Biochemist: The target is a helix-turn-helix domain-containing protein from Streptomyces, with this sequence: MRRLPKGEERASLAADFARLYEDEQLSIRAIQARTGYSYTGIRTLLIEARVTFREPARSETTLALADDCARLYRRDLSIRAVAAEVGYGYRYTRDLIVLGGAVLRDGDGRSRTAAVEASR

The starting nanobody, numbered sequentially along its chain, is: QVQLVESGGGLVQPRGSLRLSCAASGFISSILAISWYRQAPGKEREMVSTITYYGGSTNYSDSVKGRFTISRDNAKNTVYLHMNSLKPEDTAVYYCNADTRRDDPWGQGTQVTVSS

Folding the sequences together gives this model.
């Protein structure tokens, strides 16, 4: 995890995080994936930038993320590639792809146990 | 908004090489992925390759695997398509397309012609 800077560098980083959070509508986890700072460090700087945290209006934020995942998946990217880009785990990302309206390709709907058996 | 400008197309002999460029400008931080598409006369536009912005994950259509390579230069905000072992079947207008949260802008296209 990257350590937070001090002084003017800290203020500049906080402004960058605020832009990612407010203007680009990224989650803190997505910012962590892009920047390598800890969840706590990012949240601290968002507080310092006086960001109004989104309520987890679960349906709206989740649907926007699901749409991102589905659009990426439709570009023929693997679930792992989509997960890496959006900053979440494989299973959650797969669920988001389906929620976003994409049809899973052959083999992507299999359970973890079934996938292990198929690879034998 | 994001604007995309392709360059590097041209006329090339079979088995030749070209490098296409897709320069992005504007609200670049909104980009999740850049894809190359191509459209030959009388055919539907087809995806050629994709690269994700942060993960750097790539994907290729079966028709170009092993011959084309997509890459990104973060300092120049430019995505490249390195095309090797070109065939007459690769003749098309090549377009780049960005996945953003607001829209999916297209570049103007660049013509690639592989002589037969």
């Amino acid at each position: 995890m990257r350590r937070l800077p001090k002084g003017e560098e800290r203020a500049s980083l906080a402004a960058d995080f605020a832009r990612l959070y407010e203007d680009e509508q990224l989650s803190i986890r997505a910012i962590q994936a892009r920047t390598g700072y800890s969840y706590t460090g990012i949240r601290t700087l968002l507080i310092e930038a006086r960001v109004t945290f989104r309520e987890p209006a679960r349906s709206e934020t989740t649907l926007a993320l699901a749409d991102d995942c589905a659009r990426l998946y439709r570009r023929d990217l693997s679930i792992r590639a989509v997960a890496a880009e959006v900053g979440y785990g494989y299973r959650y990302t797969r669920d988001l792809i389906v929620l976003g309206g994409a049809v899973l390709r052959d083999g992507d709907g299999r359970s973890r146990t079934a996938a292990v058996e198929a690879s034998r | 908004q994001v604007q995309l400008v392709e360059s590097g197309g041209g006329l090339v002999q079979p088995r030749g090489s070209l490098r296409l460029s897709c320069a992005a400008s504007g609200f670049i931080s909104s980009i999740l992925a850049i894809s190359w598409y191509r459209q030959a006369p009388g055919k539907e536009r087809e995806m050629v390759s994709t690269i994700t912005y942060y993960g750097g994950s790539t994907n290729y259509s079966d028709s170009v695997k092993g011959r084309f390579t997509i890459s990104r230069d973060n300092a120049k905000n430019t995505v490249y398509l390195h095309m090797n072992s070109l065939k007459p079947e690769d003749t098309a207008v090549y377009y780049c397309n960005a996945d953003t949260r607001r829209d999916d802008p297209w570049g103007q296209g660049t013509q690639v012609t592989v002589s037969s």

Structural biologist: Every structure and every effect on binding here comes from computation, not from experiment.

Biochemist: The first candidate changes the binder's CDR1, S to H at position 30 and A to D at position 33. Does that raise predicted binding?

Structural biologist: It doesn't; it lowers it. S30 has no stable target contact, and A33 only grazes the target's L72 and R75. The candidate cannot be placed reliably, so its contacts are unknown, and neither mutation can be blamed alone.

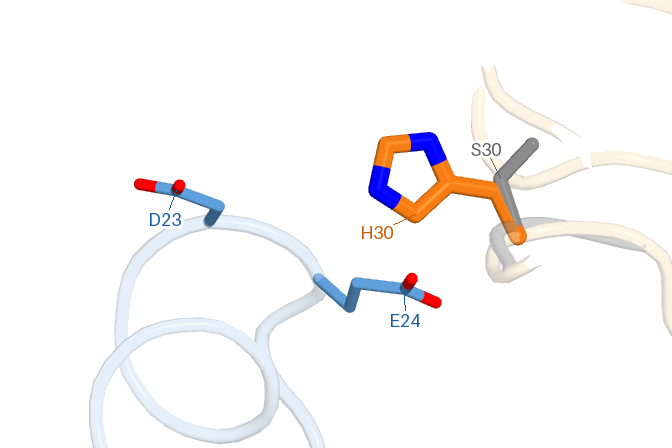
S to H at position 30, overlaid on the earlier pose with target D23 and E24; close-ups show the old side chain gray, the new one orange and target residues blue. Here and below, any dashes link polar atoms that lie close in one sampled model; only those that persist from model to model count as bonds in the text.

Biochemist: How does Y to R at position 53, in CDR2, alter the modelled interaction?

Structural biologist: It leaves it essentially unaltered, so the starting design stays. Either side chain only brushes the target's E85. The pose shifts, with the binder's T50 gaining a hydrogen bond to the target's R75 backbone and the binder's L32 leaving the target's L72.

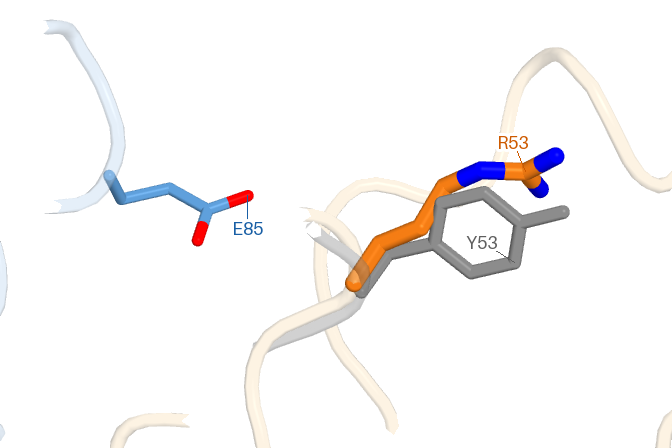
Y to R at position 53 with target E85, the old binder overlaid on the new pose.

Biochemist: With L to F at position 32 in CDR1 and N to S at position 97 in CDR3, is the binder expected to keep, gain or lose binding?

Structural biologist: Likely to lose it. L32 rests against the target's D68 and L72, and N97 hydrogen-bonds to the target's R75. No dependable pose emerges. Phenylalanine may be too bulky or serine too short, but the effects cannot be separated.

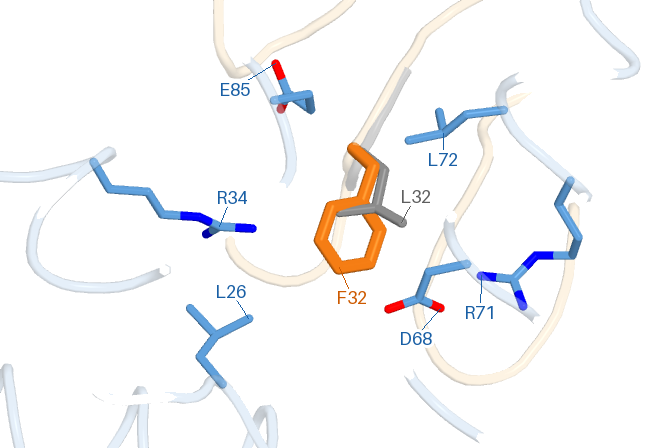
L to F at position 32, overlaid on the earlier pose with target L26, R34, D68, R71, L72 and E85.

Biochemist: How does D to E at position 99, in CDR3, fare against the best design so far?

Structural biologist: It fares worse in the prediction. D99 forms salt bridges with the target's R71 and R75 and lies against R75. Glutamate keeps the charge, yet gives no trustworthy pose. Its longer reach may put the carboxylate where it fits poorly.

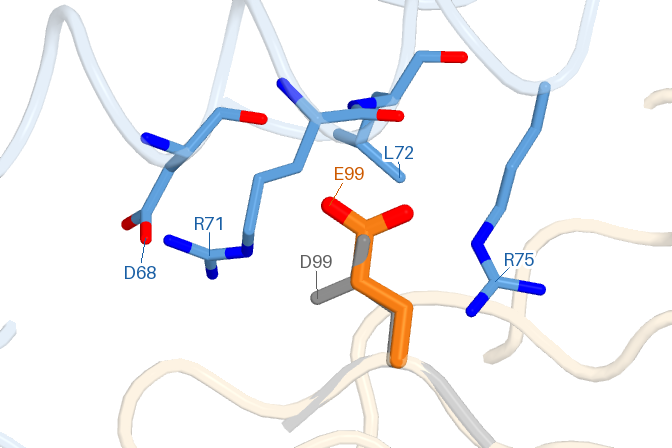
D to E at position 99, overlaid on the earlier pose with target D68, R71, L72 and R75.

Biochemist: L to R at position 32 would impair recognition of the target. True?

Structural biologist: Not true; predicted recognition stays steady, and the mutation is not kept. Arginine retains leucine's contacts with the target's D68 and L72, adds a salt bridge to D68, and reaches R34 and E85. But its charge sits near the target's positive R34 and R71, and the binder's D99 loses its salt bridge to R71 while picking up L72. Gains and costs plausibly cancel.

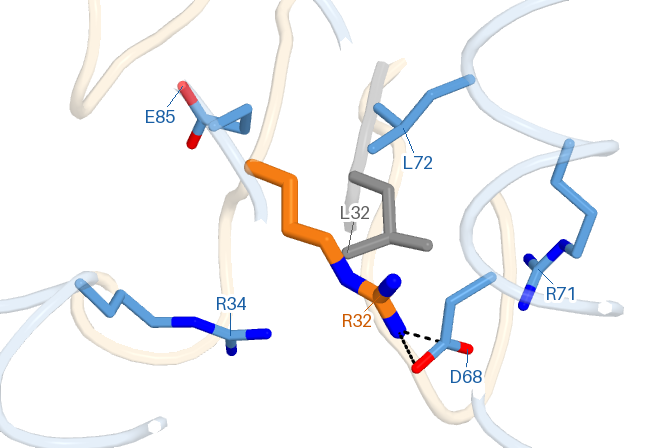
L to R at position 32 with target R34, D68, R71, L72 and E85.

Biochemist: Is Y to R at position 54, in CDR2, a gain or a loss for binding?

Structural biologist: A predicted gain, making this the best design so far. Like tyrosine, arginine lies against the target's E85 and keeps a backbone hydrogen bond to it. Tyrosine's contact with the target's R34 goes, as does that of the binder's L32 with L72. A positive side chain probably suits the acidic E85, although this model shows no salt bridge.

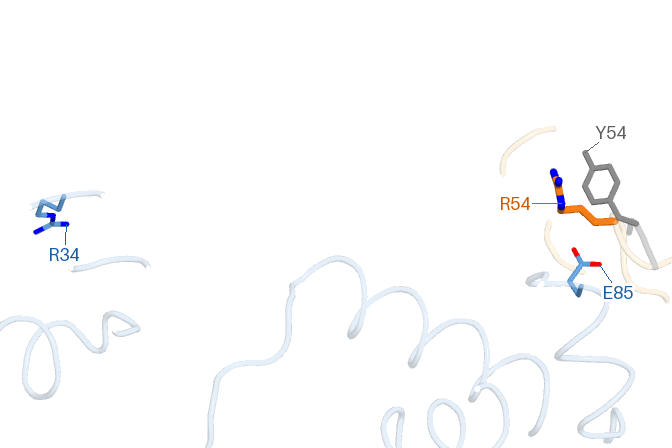
Y to R at position 54 with target R34 and E85.

Biochemist: Does R to F at position 54 raise predicted binding?

Structural biologist: It doesn't; it lowers it, and R54 stays. Arginine's packing and backbone hydrogen bond with the target's E85 give way to an uncertain pose. Phenylalanine has neither arginine's charge nor tyrosine's hydroxyl, so a purely nonpolar ring may be a poor neighbour for that carboxylate.

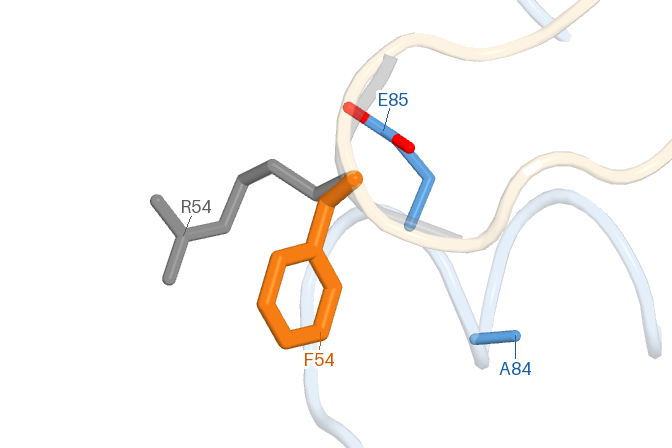
R to F at position 54, overlaid on the earlier pose with target A84 and E85.

Biochemist: How does R to N at position 101, in CDR3, alter the modelled interaction?

Structural biologist: The interaction is diminished. R101 lies against the target's D68 and forms a salt bridge with it, whereas the asparagine candidate has no reliable placement. A shorter, neutral side chain cannot supply that charge pairing, which may matter in this design.

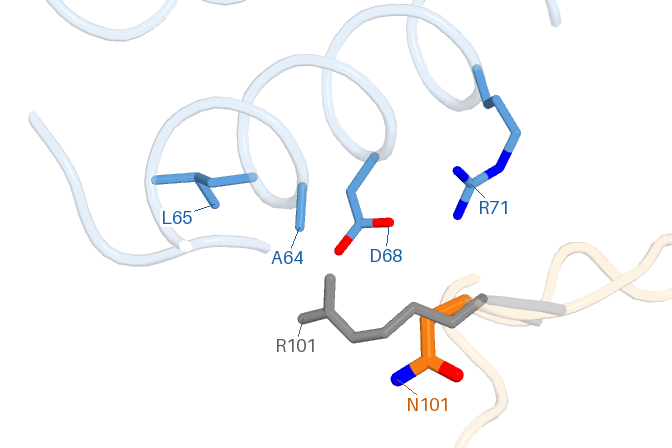
R to N at position 101 with target A64, L65, D68 and R71.

Biochemist: Take R to V at position 54 with D to F at position 99. Is binding expected to hold, rise or fall?

Structural biologist: Likely to fall sharply. The pair removes the arginine beside the target's E85 and the aspartate that pairs with its R71 and R75. The predictions settle on no convincing pose, and they don't reveal how much each mutation costs.

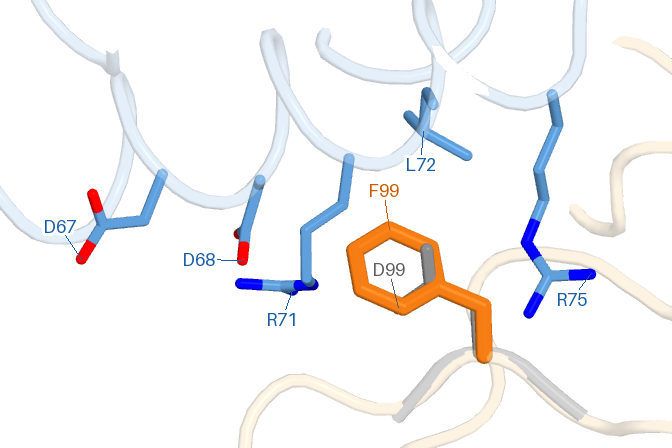
D to F at position 99, overlaid on the earlier pose with target D67, D68, R71, L72 and R75.

Biochemist: How does N to E at position 97 compare with the best design so far?

Structural biologist: It fares far worse in the prediction. N97 hydrogen-bonds to the target's R75, and glutamate might seem a natural partner for arginine, but the pose becomes unreliable. Perhaps the site cannot take a longer side chain, or another negative charge near the binder's D99.

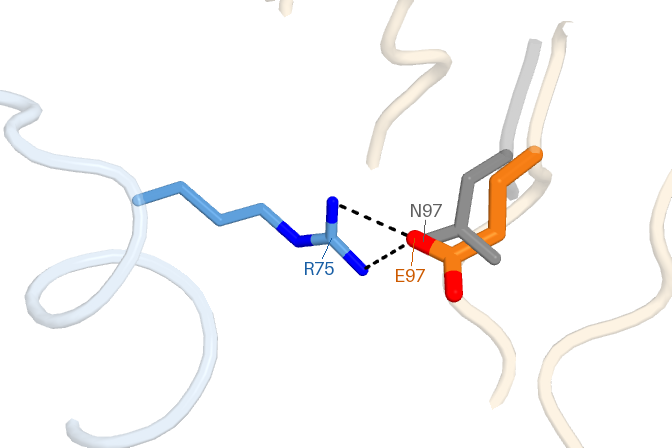
N to E at position 97 with target R75.

Biochemist: D to L at position 99 would impair recognition of the target. True?

Structural biologist: Not true; predicted recognition improves greatly, and this becomes the best design so far. Aspartate's salt bridges with the target's R71 and R75 disappear, and leucine nestles against R71, L72 and R75. Arginine has a hydrocarbon stem, so these helix residues probably offer a greasy patch that leucine covers without the cost of stripping water from a charge.

Elsewhere, the binder's T100 gains a backbone hydrogen bond to the target's R71, and its N59 bonds to the backbone of R75. At the target's E85, the binder's L32 gains contact while T52 loses its hydrogen bond.

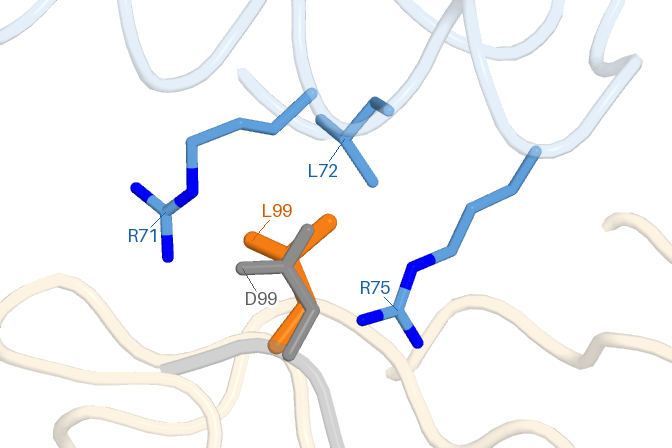
D to L at position 99 with target R71, L72 and R75.

Biochemist: Is I to H at position 31, in CDR1, a gain or a loss for binding?

Structural biologist: Seemingly a loss, going by the prediction. Isoleucine and histidine both make only glancing contact with the target's E85, so the contacts don't explain it.

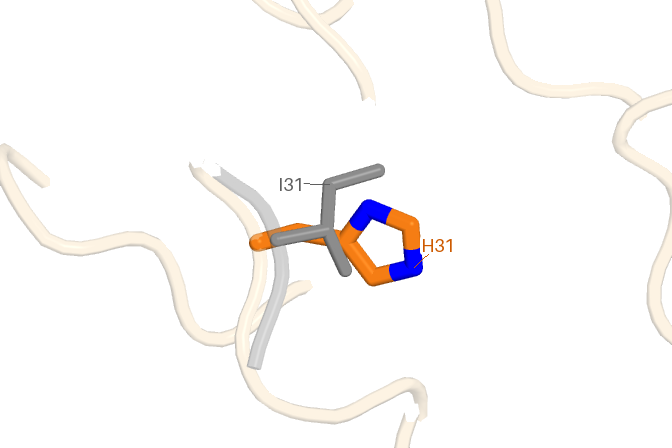
I to H at position 31, with no target residue near enough to draw.

Biochemist: Does N to W at position 97 raise predicted binding?

Structural biologist: It doesn't; it lowers it greatly. Tryptophan leans on the target's R75 in place of asparagine's hydrogen bond. The binder's S35 and M47 also lose their hold on R75, and its L32 leaves the target's E85. New contacts from the binder's Y37 to R75 and R101 to D68 don't compensate. The large ring probably disrupts the arrangement around R75.

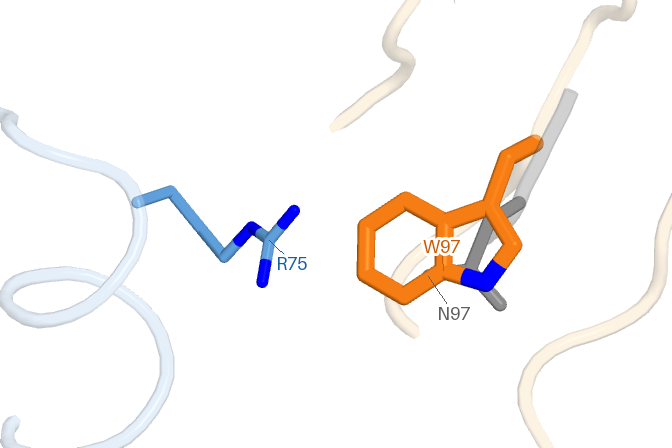
N to W at position 97 with target R75.

Biochemist: How do Y to W at position 53 in CDR2 and D to E at position 104 in CDR3 together alter the modelled interaction?

Structural biologist: The interaction is enhanced, and both carry forward in the best design so far. Position 53 has a backbone hydrogen bond to the target's E85 before and after, and either acid at 104 forms salt bridges with the target's R71 and R75. The unchanged contacts don't account for the gain, and neither mutation can take the credit alone.

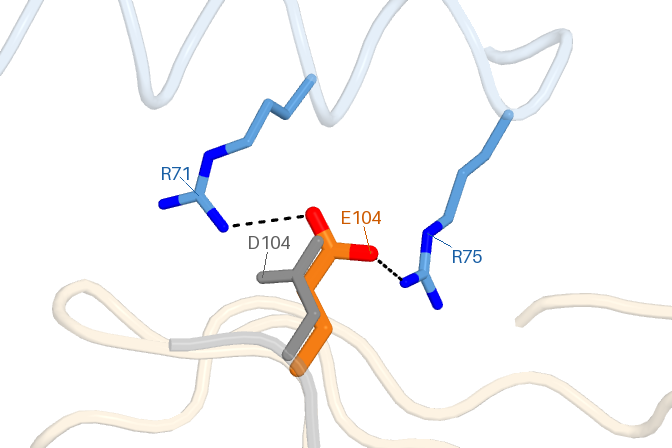
D to E at position 104 with target R71 and R75.

Biochemist: With T to V at position 52 in CDR2 and R to I at position 101, is the binder expected to keep, gain or lose binding?

Structural biologist: Likely to lose a great deal. Valine sits against the target's L77 and E85 as threonine does, but lacks its hydroxyl. R101 by now only skims the target's D68 and R71, and isoleucine makes a backbone hydrogen bond to R71. The binder's T50 gains contact with R75, while its W53 loses the backbone bond to E85. That loss may contribute, but which mutation is responsible is unresolved.

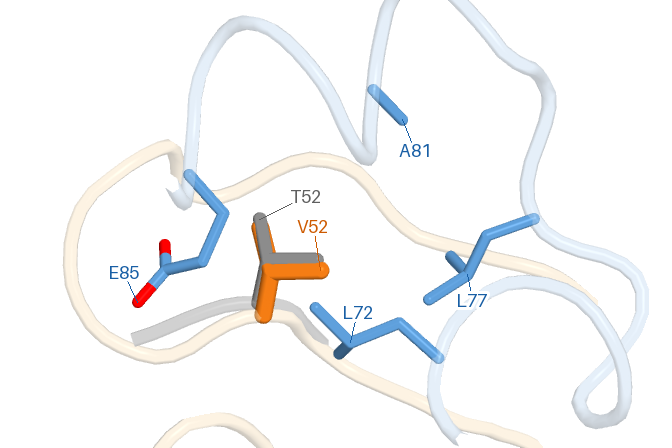
T to V at position 52 with target L72, L77, A81 and E85.

Biochemist: How does L to F at position 99 fare against the best design so far?

Structural biologist: Far worse, by the prediction. Phenylalanine keeps leucine's contacts with the target's R71, L72 and R75 and adds D68, which also gains a salt bridge from the binder's R101. However, the binder's T100 loses its backbone bond to R71, and its M47 comes off R75. The ring may be too large to let its neighbours seat properly.

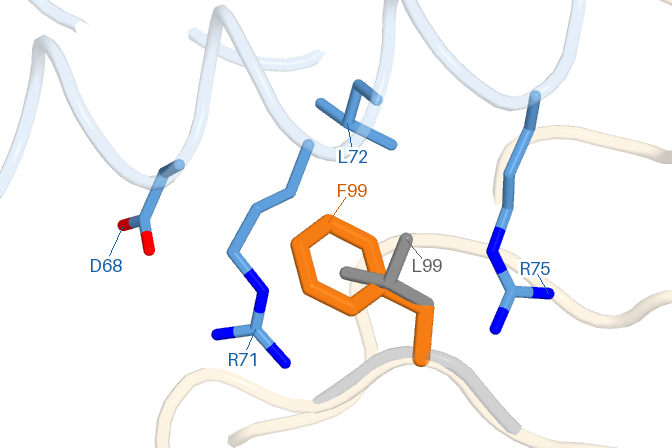
L to F at position 99 with target D68, R71, L72 and R75, the old binder overlaid on the new pose.

Biochemist: L to A at position 99 would impair recognition of the target. True?

Structural biologist: True, predicted recognition is impaired. Alanine still touches the target's R71 and R75 but no longer reaches L72. The binder's N97 and A98 gain backbone hydrogen bonds to R75, and its E104 trades the salt bridge with R71 for simple packing. A methyl group probably covers too little of the patch.

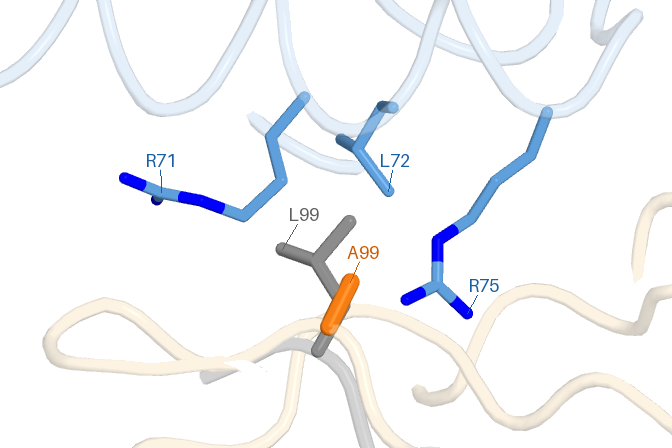
L to A at position 99 with target R71, L72 and R75.

Biochemist: Is Y to be counted a gain or a loss for binding there, with L to Y at position 99?

Structural biologist: A large predicted loss. Tyrosine keeps the target's R71 and L72 and both touches and hydrogen-bonds to D68, but gives up R75. The binder's R101 gains a salt bridge with D68, and its N59 gains a hydrogen bond to D76 while losing the R75 backbone. As with phenylalanine, the backbone bond from the binder's T100 to R71 disappears, again suggesting that a ring displaces the loop.

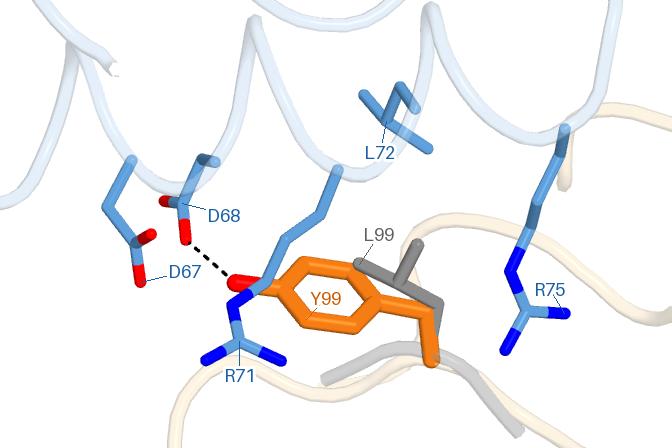
L to Y at position 99 with target D67, D68, R71, L72 and R75.

Biochemist: Which design is best overall?

Structural biologist: The one carrying W53, R54, L99 and E104. It is predicted to bind far better than the start, with a confidently modelled interface. Its sequence is: QVQLVESGGGLVQPRGSLRLSCAASGFISSILAISWYRQAPGKEREMVSTITWRGGSTNYSDSVKGRFTISRDNAKNTVYLHMNSLKPEDTAVYYCNALTRRDEPWGQGTQVTVSS

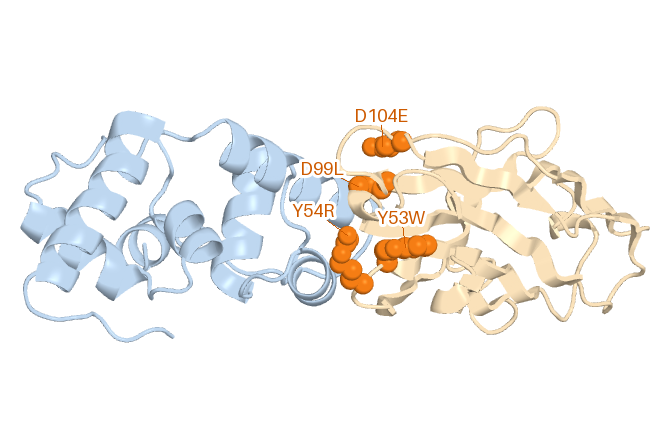
The final complex, with the target pale blue, the binder pale orange and the side chains that differ from the start as orange spheres.

Biochemist: What does this target want from a binder?

Structural biologist: The predictions favor a mid-sized aliphatic side chain at binder position 99, against the target's R71, L72 and R75. Leucine does best; alanine seems too small, aromatic rings too large, and acids do less well despite the nearby arginines. Charge pairing with those arginines comes from the binder's E104, while its T100 backbone holds R71.

Around the target's R75, they favor compact polar partners, the binder's S35 and N97, with M47 alongside and N59 bonding to the backbone of R75 and D76. Glutamate and tryptophan at 97 are best avoided.

At the target's E85, they favor backbone hydrogen bonds from binder positions 53 to 55 and arginine, rather than phenylalanine, at 54, where it forms a salt bridge in the final model. The binder's T50 and T52 cover the target's L77, S57 meets A81, and L32 spans D68, L72 and E85. Extra contacts seem to be no advantage when they unseat these.